# Mutating a nanobody against bacterial thioredoxin

The target was bacterial thioredoxin: MAVEYTDANFKEKVLDSEKLTMVDFWAEWCGPCRAIGPVVEELSKEYNGSVNIGKVNVDQNPQLSINYGITSIPAIIFVKGGKVVDKLVGAQPKSNFVKKIEALK

The starting nanobody, numbered sequentially rather than by an antibody scheme, was: ELQLVESGGGLVQAGGSLTVSCAASGFTISDYNMHWSRQAPGKERELVATIFRKGSTAYADTVKGRFTISRDNAKNTLYLQMNSLKPEDTAMYYCARLDGIDGEQGYWGQGTQVTVSG

Nothing was measured in a lab, so every structure and every effect described here is a computed prediction.

## CDR1 and the target's Asp59

The first mutant carried N33I in the binder's CDR1, replacing an asparagine that hydrogen-bonded to the target's Asp59. This variant was predicted to bind more tightly than the starting design, and it became the baseline. Ile33 lay against the target's Trp29, Val58 and Asp59, suggesting that covering this partly nonpolar patch was worth more than the hydrogen bond. Other contacts moved too: the binder's Tyr32 and Arg53 met Trp29 while its Leu98 left it, and its His35 gained a hydrogen bond while its Tyr59 lost one.

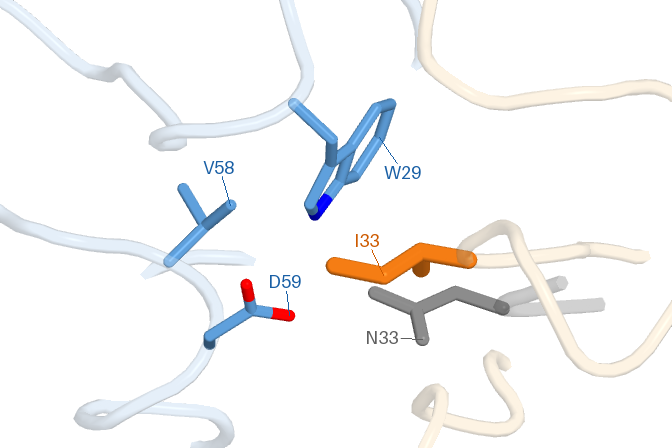
N33I beside the target's Trp29, Val58 and Asp59, with the old side chain in gray, the new one in orange and target residues in blue. Dashes in these pictures mark polar contacts in a single prediction; the description keeps to bonds found in a majority of the models.

## The base of CDR3

L98F changed a binder leucine that nestled among the target's Val58, Ile70, Thr71 and Ile73 and shared a backbone hydrogen bond with Ile73. The consequence for predicted binding was a steep decline. The model could no longer place the nanobody reliably, leaving no new contacts to read. A rigid ring may have been too bulky to let the two backbones pair.

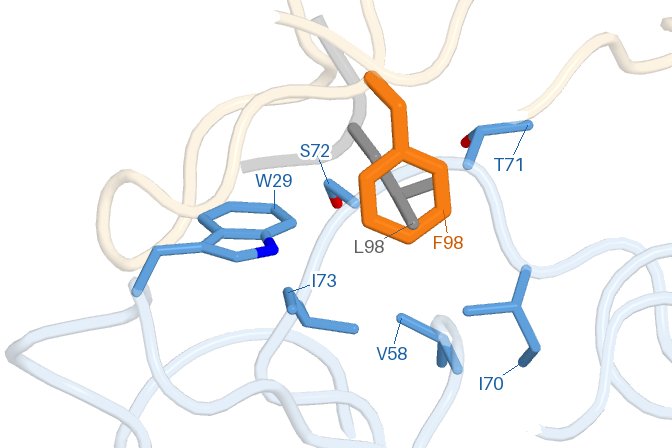
L98F with the target's Val58, Ile70, Thr71 and Ile73.

Next door, D99I put isoleucine in place of a binder aspartate that rested on the target's Trp29. In this mutant, predicted recognition of the target was far poorer than in the baseline. No trustworthy binding geometry emerged, so the cause is uncertain. Aspartate often supports tight turns, and a branched, greasy replacement might have distorted the loop.

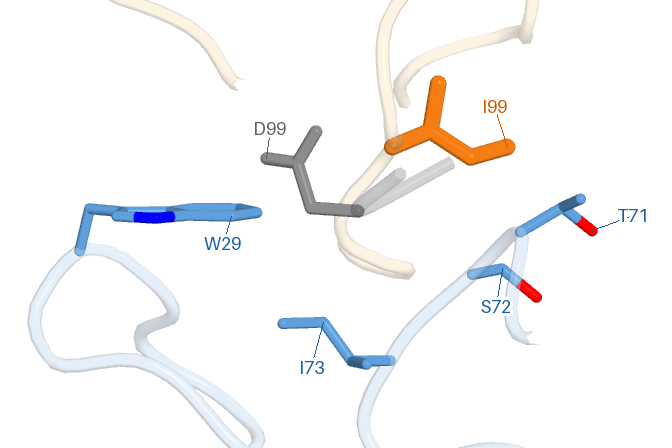
D99I near the target's Trp29, Thr71, Ser72 and Ile73.

L98H offered histidine to the site that the binder's Leu98 filled among the target's Val58, Ile70, Thr71 and Ile73. Were the binder to take it on, the model indicated, the result would be a large loss of binding. Again there was no dependable pose. Histidine and phenylalanine differ in polarity but share a flat ring, which suggests that the site needed something closer to leucine's shape.

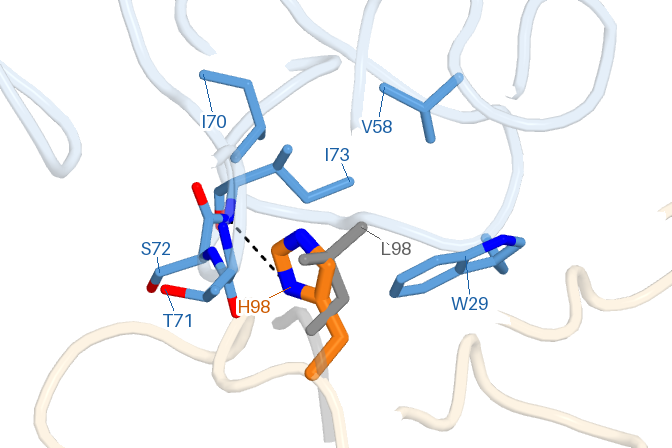
L98H among the target's Val58, Ile70, Thr71 and Ile73.

## CDR2 at the target's Asp59 and Pro62

R53L exchanged a binder arginine that leaned on the target's Trp29 and formed a salt bridge with its Asp59. With this mutation in place, the baseline remained by far the better predicted binder. The mutant could not be positioned with any certainty. Leucine could in principle cover a tryptophan, but it has no charge to offer an aspartate, so the missing salt bridge was the likely problem.

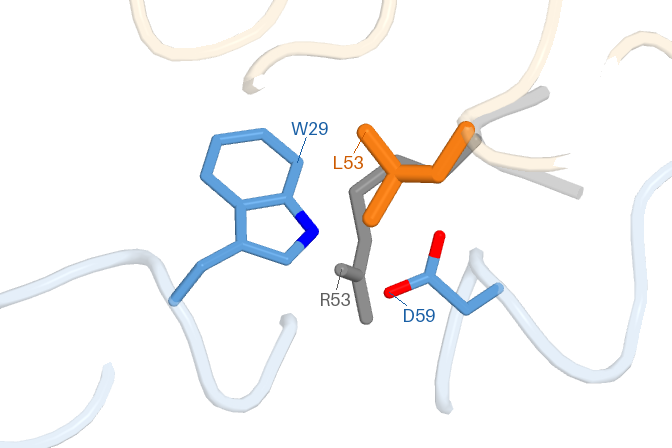
R53L next to the target's Trp29 and Asp59.

F52I swapped the binder's Phe52, which sat against the target's Pro62, for isoleucine. It was a large gain for predicted binding and joined N33I in the baseline.

Ile52 still touched Pro62, but the nanobody shifted on the target. The binder's Thr50 now reached the target's Pro62 and Ile66, and the binder's Ala58 regained a contact with Pro62. In exchange, its Tyr32 and Ile33 left the target's Trp29, and its His35 lost the hydrogen bond to the target's Thr71 backbone. The more compact side chain probably let CDR2 settle against this helix, so that the benefit came largely through its neighbors.

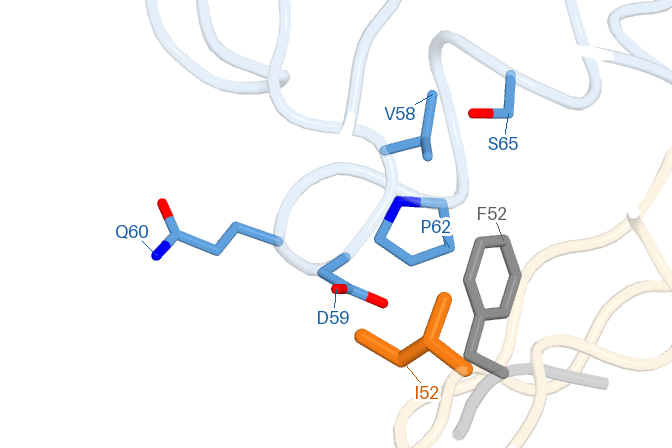
F52I with the target's Val58, Asp59, Pro62 and Ser65.

I52A then trimmed the isoleucine resting on the target's Pro62 to a methyl group. This variant was expected to bind less tightly than the new baseline. Ala52 no longer reached Pro62 and only grazed the target's Asp59. Making room was evidently not enough, and the position seemed to need sufficient hydrocarbon to cover the proline.

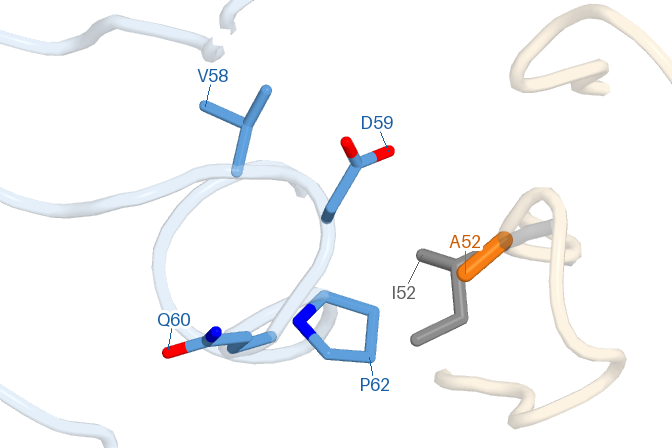
I52A near the target's Val58, Asp59, Gln60 and Pro62.

## CDR3 beside the target's Ser72

G103F added an aromatic ring to a binder glycine whose backbone hydrogen-bonded to the target's Ser72. As for the consequences, computed binding held about level, and the mutation was not kept. Phe103 merely brushed Ser72, the binder's Leu98 lost its contact with that serine, and its framework residue Trp108 came against the target's Thr71. These small losses and gains may have canceled out.

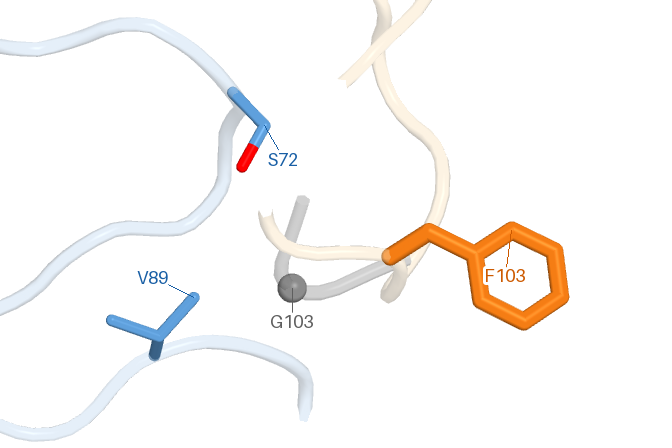
G103F alongside the target's Ser72 and Val89.

## Back to the CDR2 patch

R53Q put a neutral, polar glutamine where the binder's Arg53 touched the target's Trp29 and paired with its Asp59. In this variant, modeled recognition was poorer than in the baseline. Gln53 hydrogen-bonded to Asp59, but the salt bridge and the Trp29 contact were gone, and the binder's Leu98 slipped off the target's Ser72. Together with R53L, this suggested that arginine's charge and reach were hard to replace.

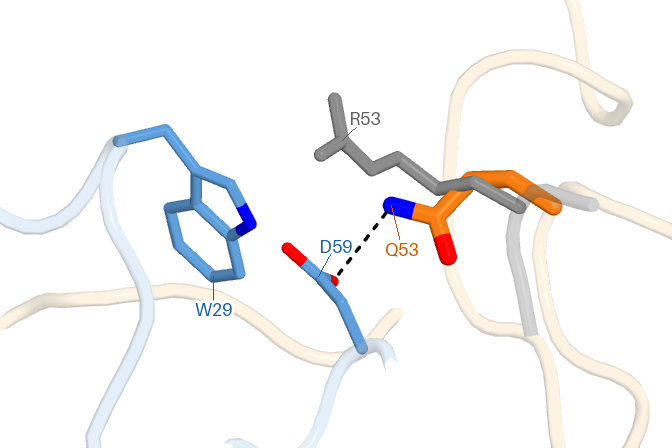
R53Q with the target's Trp29 and Asp59.

I52N replaced the binder's isoleucine on the target's Pro62 with an amide of similar length. Adopting it would, by the prediction, cost a great deal of binding, so Ile52 stayed. Asn52 formed a hydrogen bond to the backbone of the target's Asp59, but neither it nor the binder's Thr50 covered Pro62. The binder's Tyr32 and Ile33 returned to the target's Trp29, much as when position 52 held phenylalanine. The new bond apparently could not repay the packing lost on the helix.

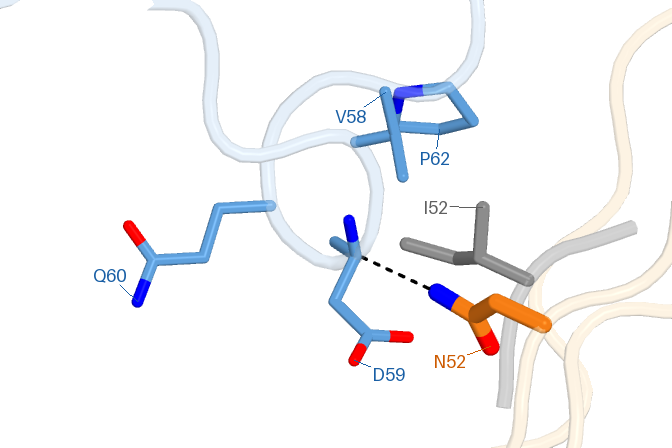
I52N beside the target's Val58, Asp59, Gln60 and Pro62.

## Along the CDR3 loop

G100A gave a methyl group to a binder glycine that only skimmed the target's Trp29, Cys30, Pro32 and Ile73. Once it was in, the baseline was outperformed in predicted binding, and G100A was carried forward with N33I and F52I. Ala100 sat snugly against the target's Cys30 and Pro32, although the binder's Leu98 lost touch with the target's Ser72. The methyl probably filled a small nonpolar gap, and it may also have made the loop less floppy.

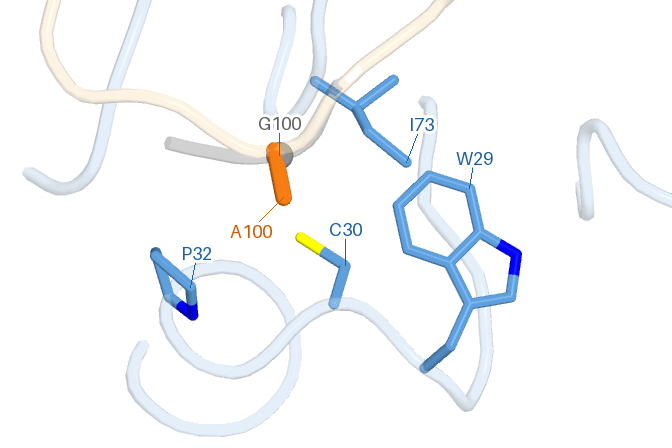
G100A with the target's Trp29, Cys30, Pro32 and Ile73.

Farther along, Q105T shortened a binder glutamine that had no consistent contact with the target. The mutation was roughly neutral for predicted binding and was left out. Thr105 found no lasting partner either, as might be expected of a position outside the interface.

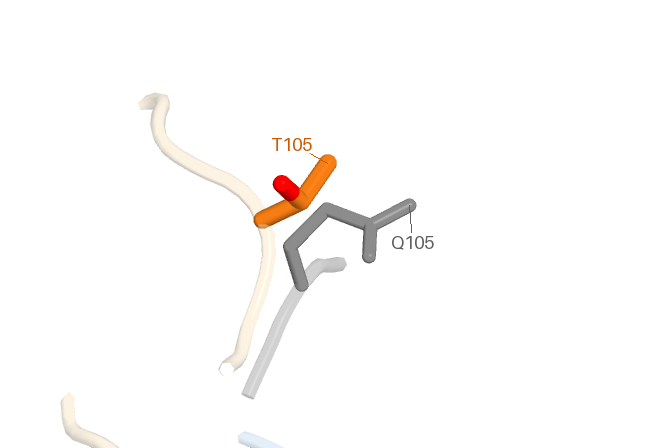
Q105T, with no target residue close enough to be drawn.

## CDR1 and CDR2 from the target's Val58 to Ser65

I33L moved the branch point of the binder's Ile33, which lay on the target's Val58 and Asp59. The leucine variant was predicted to bind less tightly than the baseline. Leu33 kept the contact with Val58 but lost the one with Asp59. Since the two side chains have the same atoms and similar greasiness, the difference probably came from shape, with isoleucine's branch near the backbone better placed for this patch.

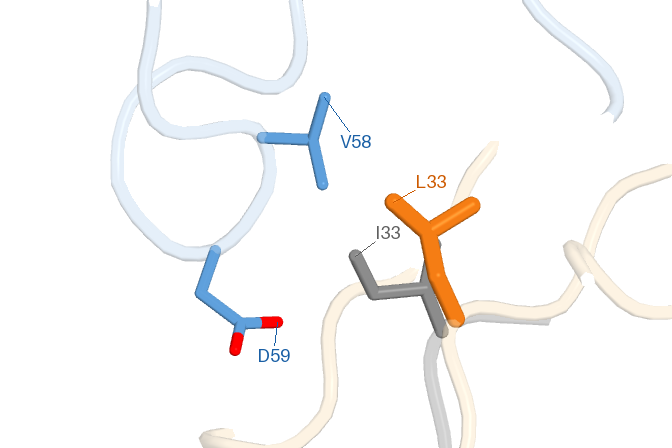
I33L next to the target's Val58 and Asp59.

I52W installed tryptophan where the binder's Ile52 met the target's Pro62. Here the computed consequence was that binding worsened sharply relative to the baseline. Trp52 itself looked well connected, touching the target's Asp59, Pro62 and Ser65 and hydrogen-bonding to its Val58 backbone. However, the binder's Ile33 came away from Val58 and Asp59, and its Thr50 from Pro62. The big ring seems to have acted as a wedge, making contacts at its neighbors' expense.

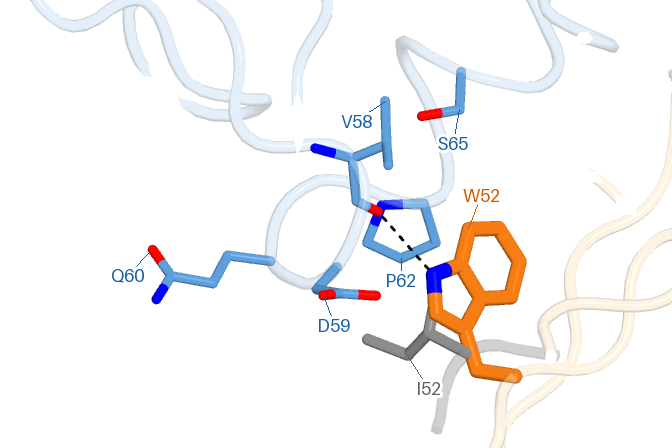
I52W among the target's Val58, Asp59, Pro62 and Ser65.

S56F placed phenylalanine at a CDR2 serine that had no regular partner on the target. With this change, the baseline was about matched as a predicted binder, and Ser56 was retained. Phe56 did not engage the target in any stable way, so the extra hydrophobic surface presumably had nothing to cover.

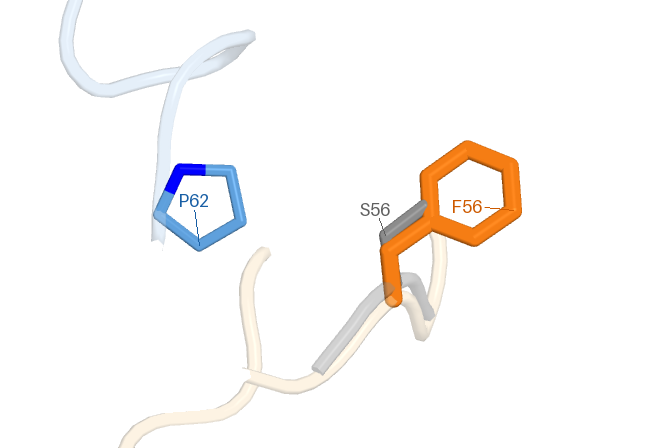
S56F near the target's Pro62.

I52Y substituted tyrosine for the binder isoleucine lying against the target's Pro62. It was a heavy loss for predicted binding, and the baseline stood. Tyr52 touched the target's Asp59 and Pro62, but the binder's Ile33 and Thr50 lost the same contacts as with tryptophan. Phenylalanine, tryptophan and tyrosine had all fared far worse than isoleucine here, suggesting that aromatic bulk kept the surrounding surfaces from closing.

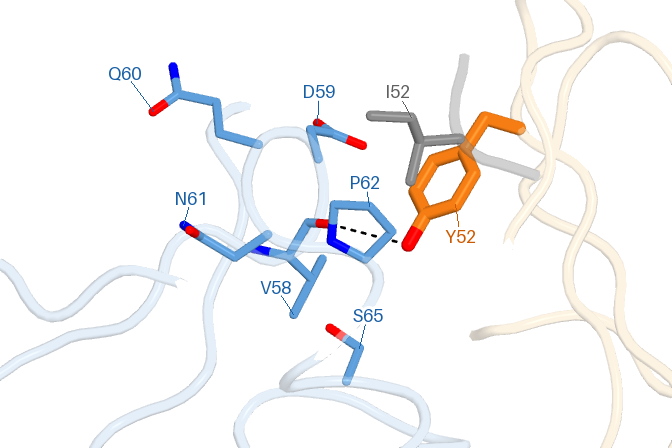
I52Y with the target's Val58, Asp59, Pro62 and Ser65.

## The whole interface

The best design combined N33I, F52I and G100A. It was predicted to bind far better than the starting nanobody, and its interface was modeled with confidence.

Its sequence was: ELQLVESGGGLVQAGGSLTVSCAASGFTISDYIMHWSRQAPGKERELVATIIRKGSTAYADTVKGRFTISRDNAKNTLYLQMNSLKPEDTAMYYCARLDAIDGEQGYWGQGTQVTVSG

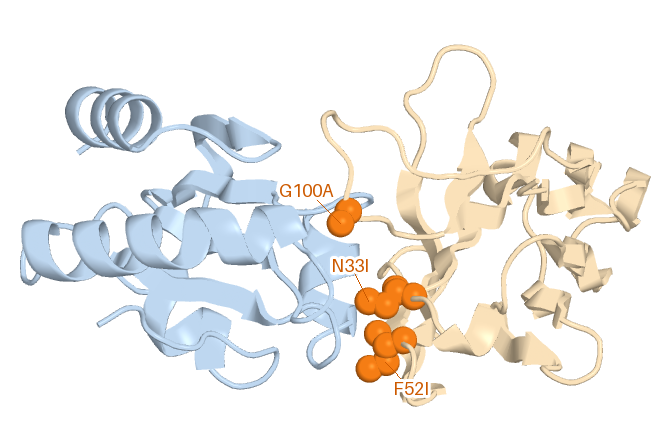
The final complex, with the target in pale blue, the binder in pale orange and the side chains that differ from the start as orange spheres.

On the target's stretch from Val58 to Ile66, the predictions favored compact, branched hydrocarbon beside a positive charge. The binder's Ile33 covered the target's Val58 and Asp59, its Arg53 formed the salt bridge with Asp59, and its Ile52 shared the target's Pro62 with binder residues Thr50 and Ala58. The binder's Leu47 and Tyr59 extended the interface, though neither was tested by mutation.

In CDR3, the predictions favored Leu98 against the target's Trp29, Thr71 and Ile73, and Asp99, which paired backbone to backbone with Ile73. They also preferred alanine to glycine at binder position 100, facing the target's Cys30 and Pro32.

The changes they argued against were rings at binder positions 52 and 98, a tiny or polar residue at 52, a neutral one at 53, leucine at 33 and isoleucine at 99. The mutations at 56, 103 and 105 brought no clear predicted benefit. Overall, the modeled target rewarded side chains that filled their own space while leaving their neighbors in contact.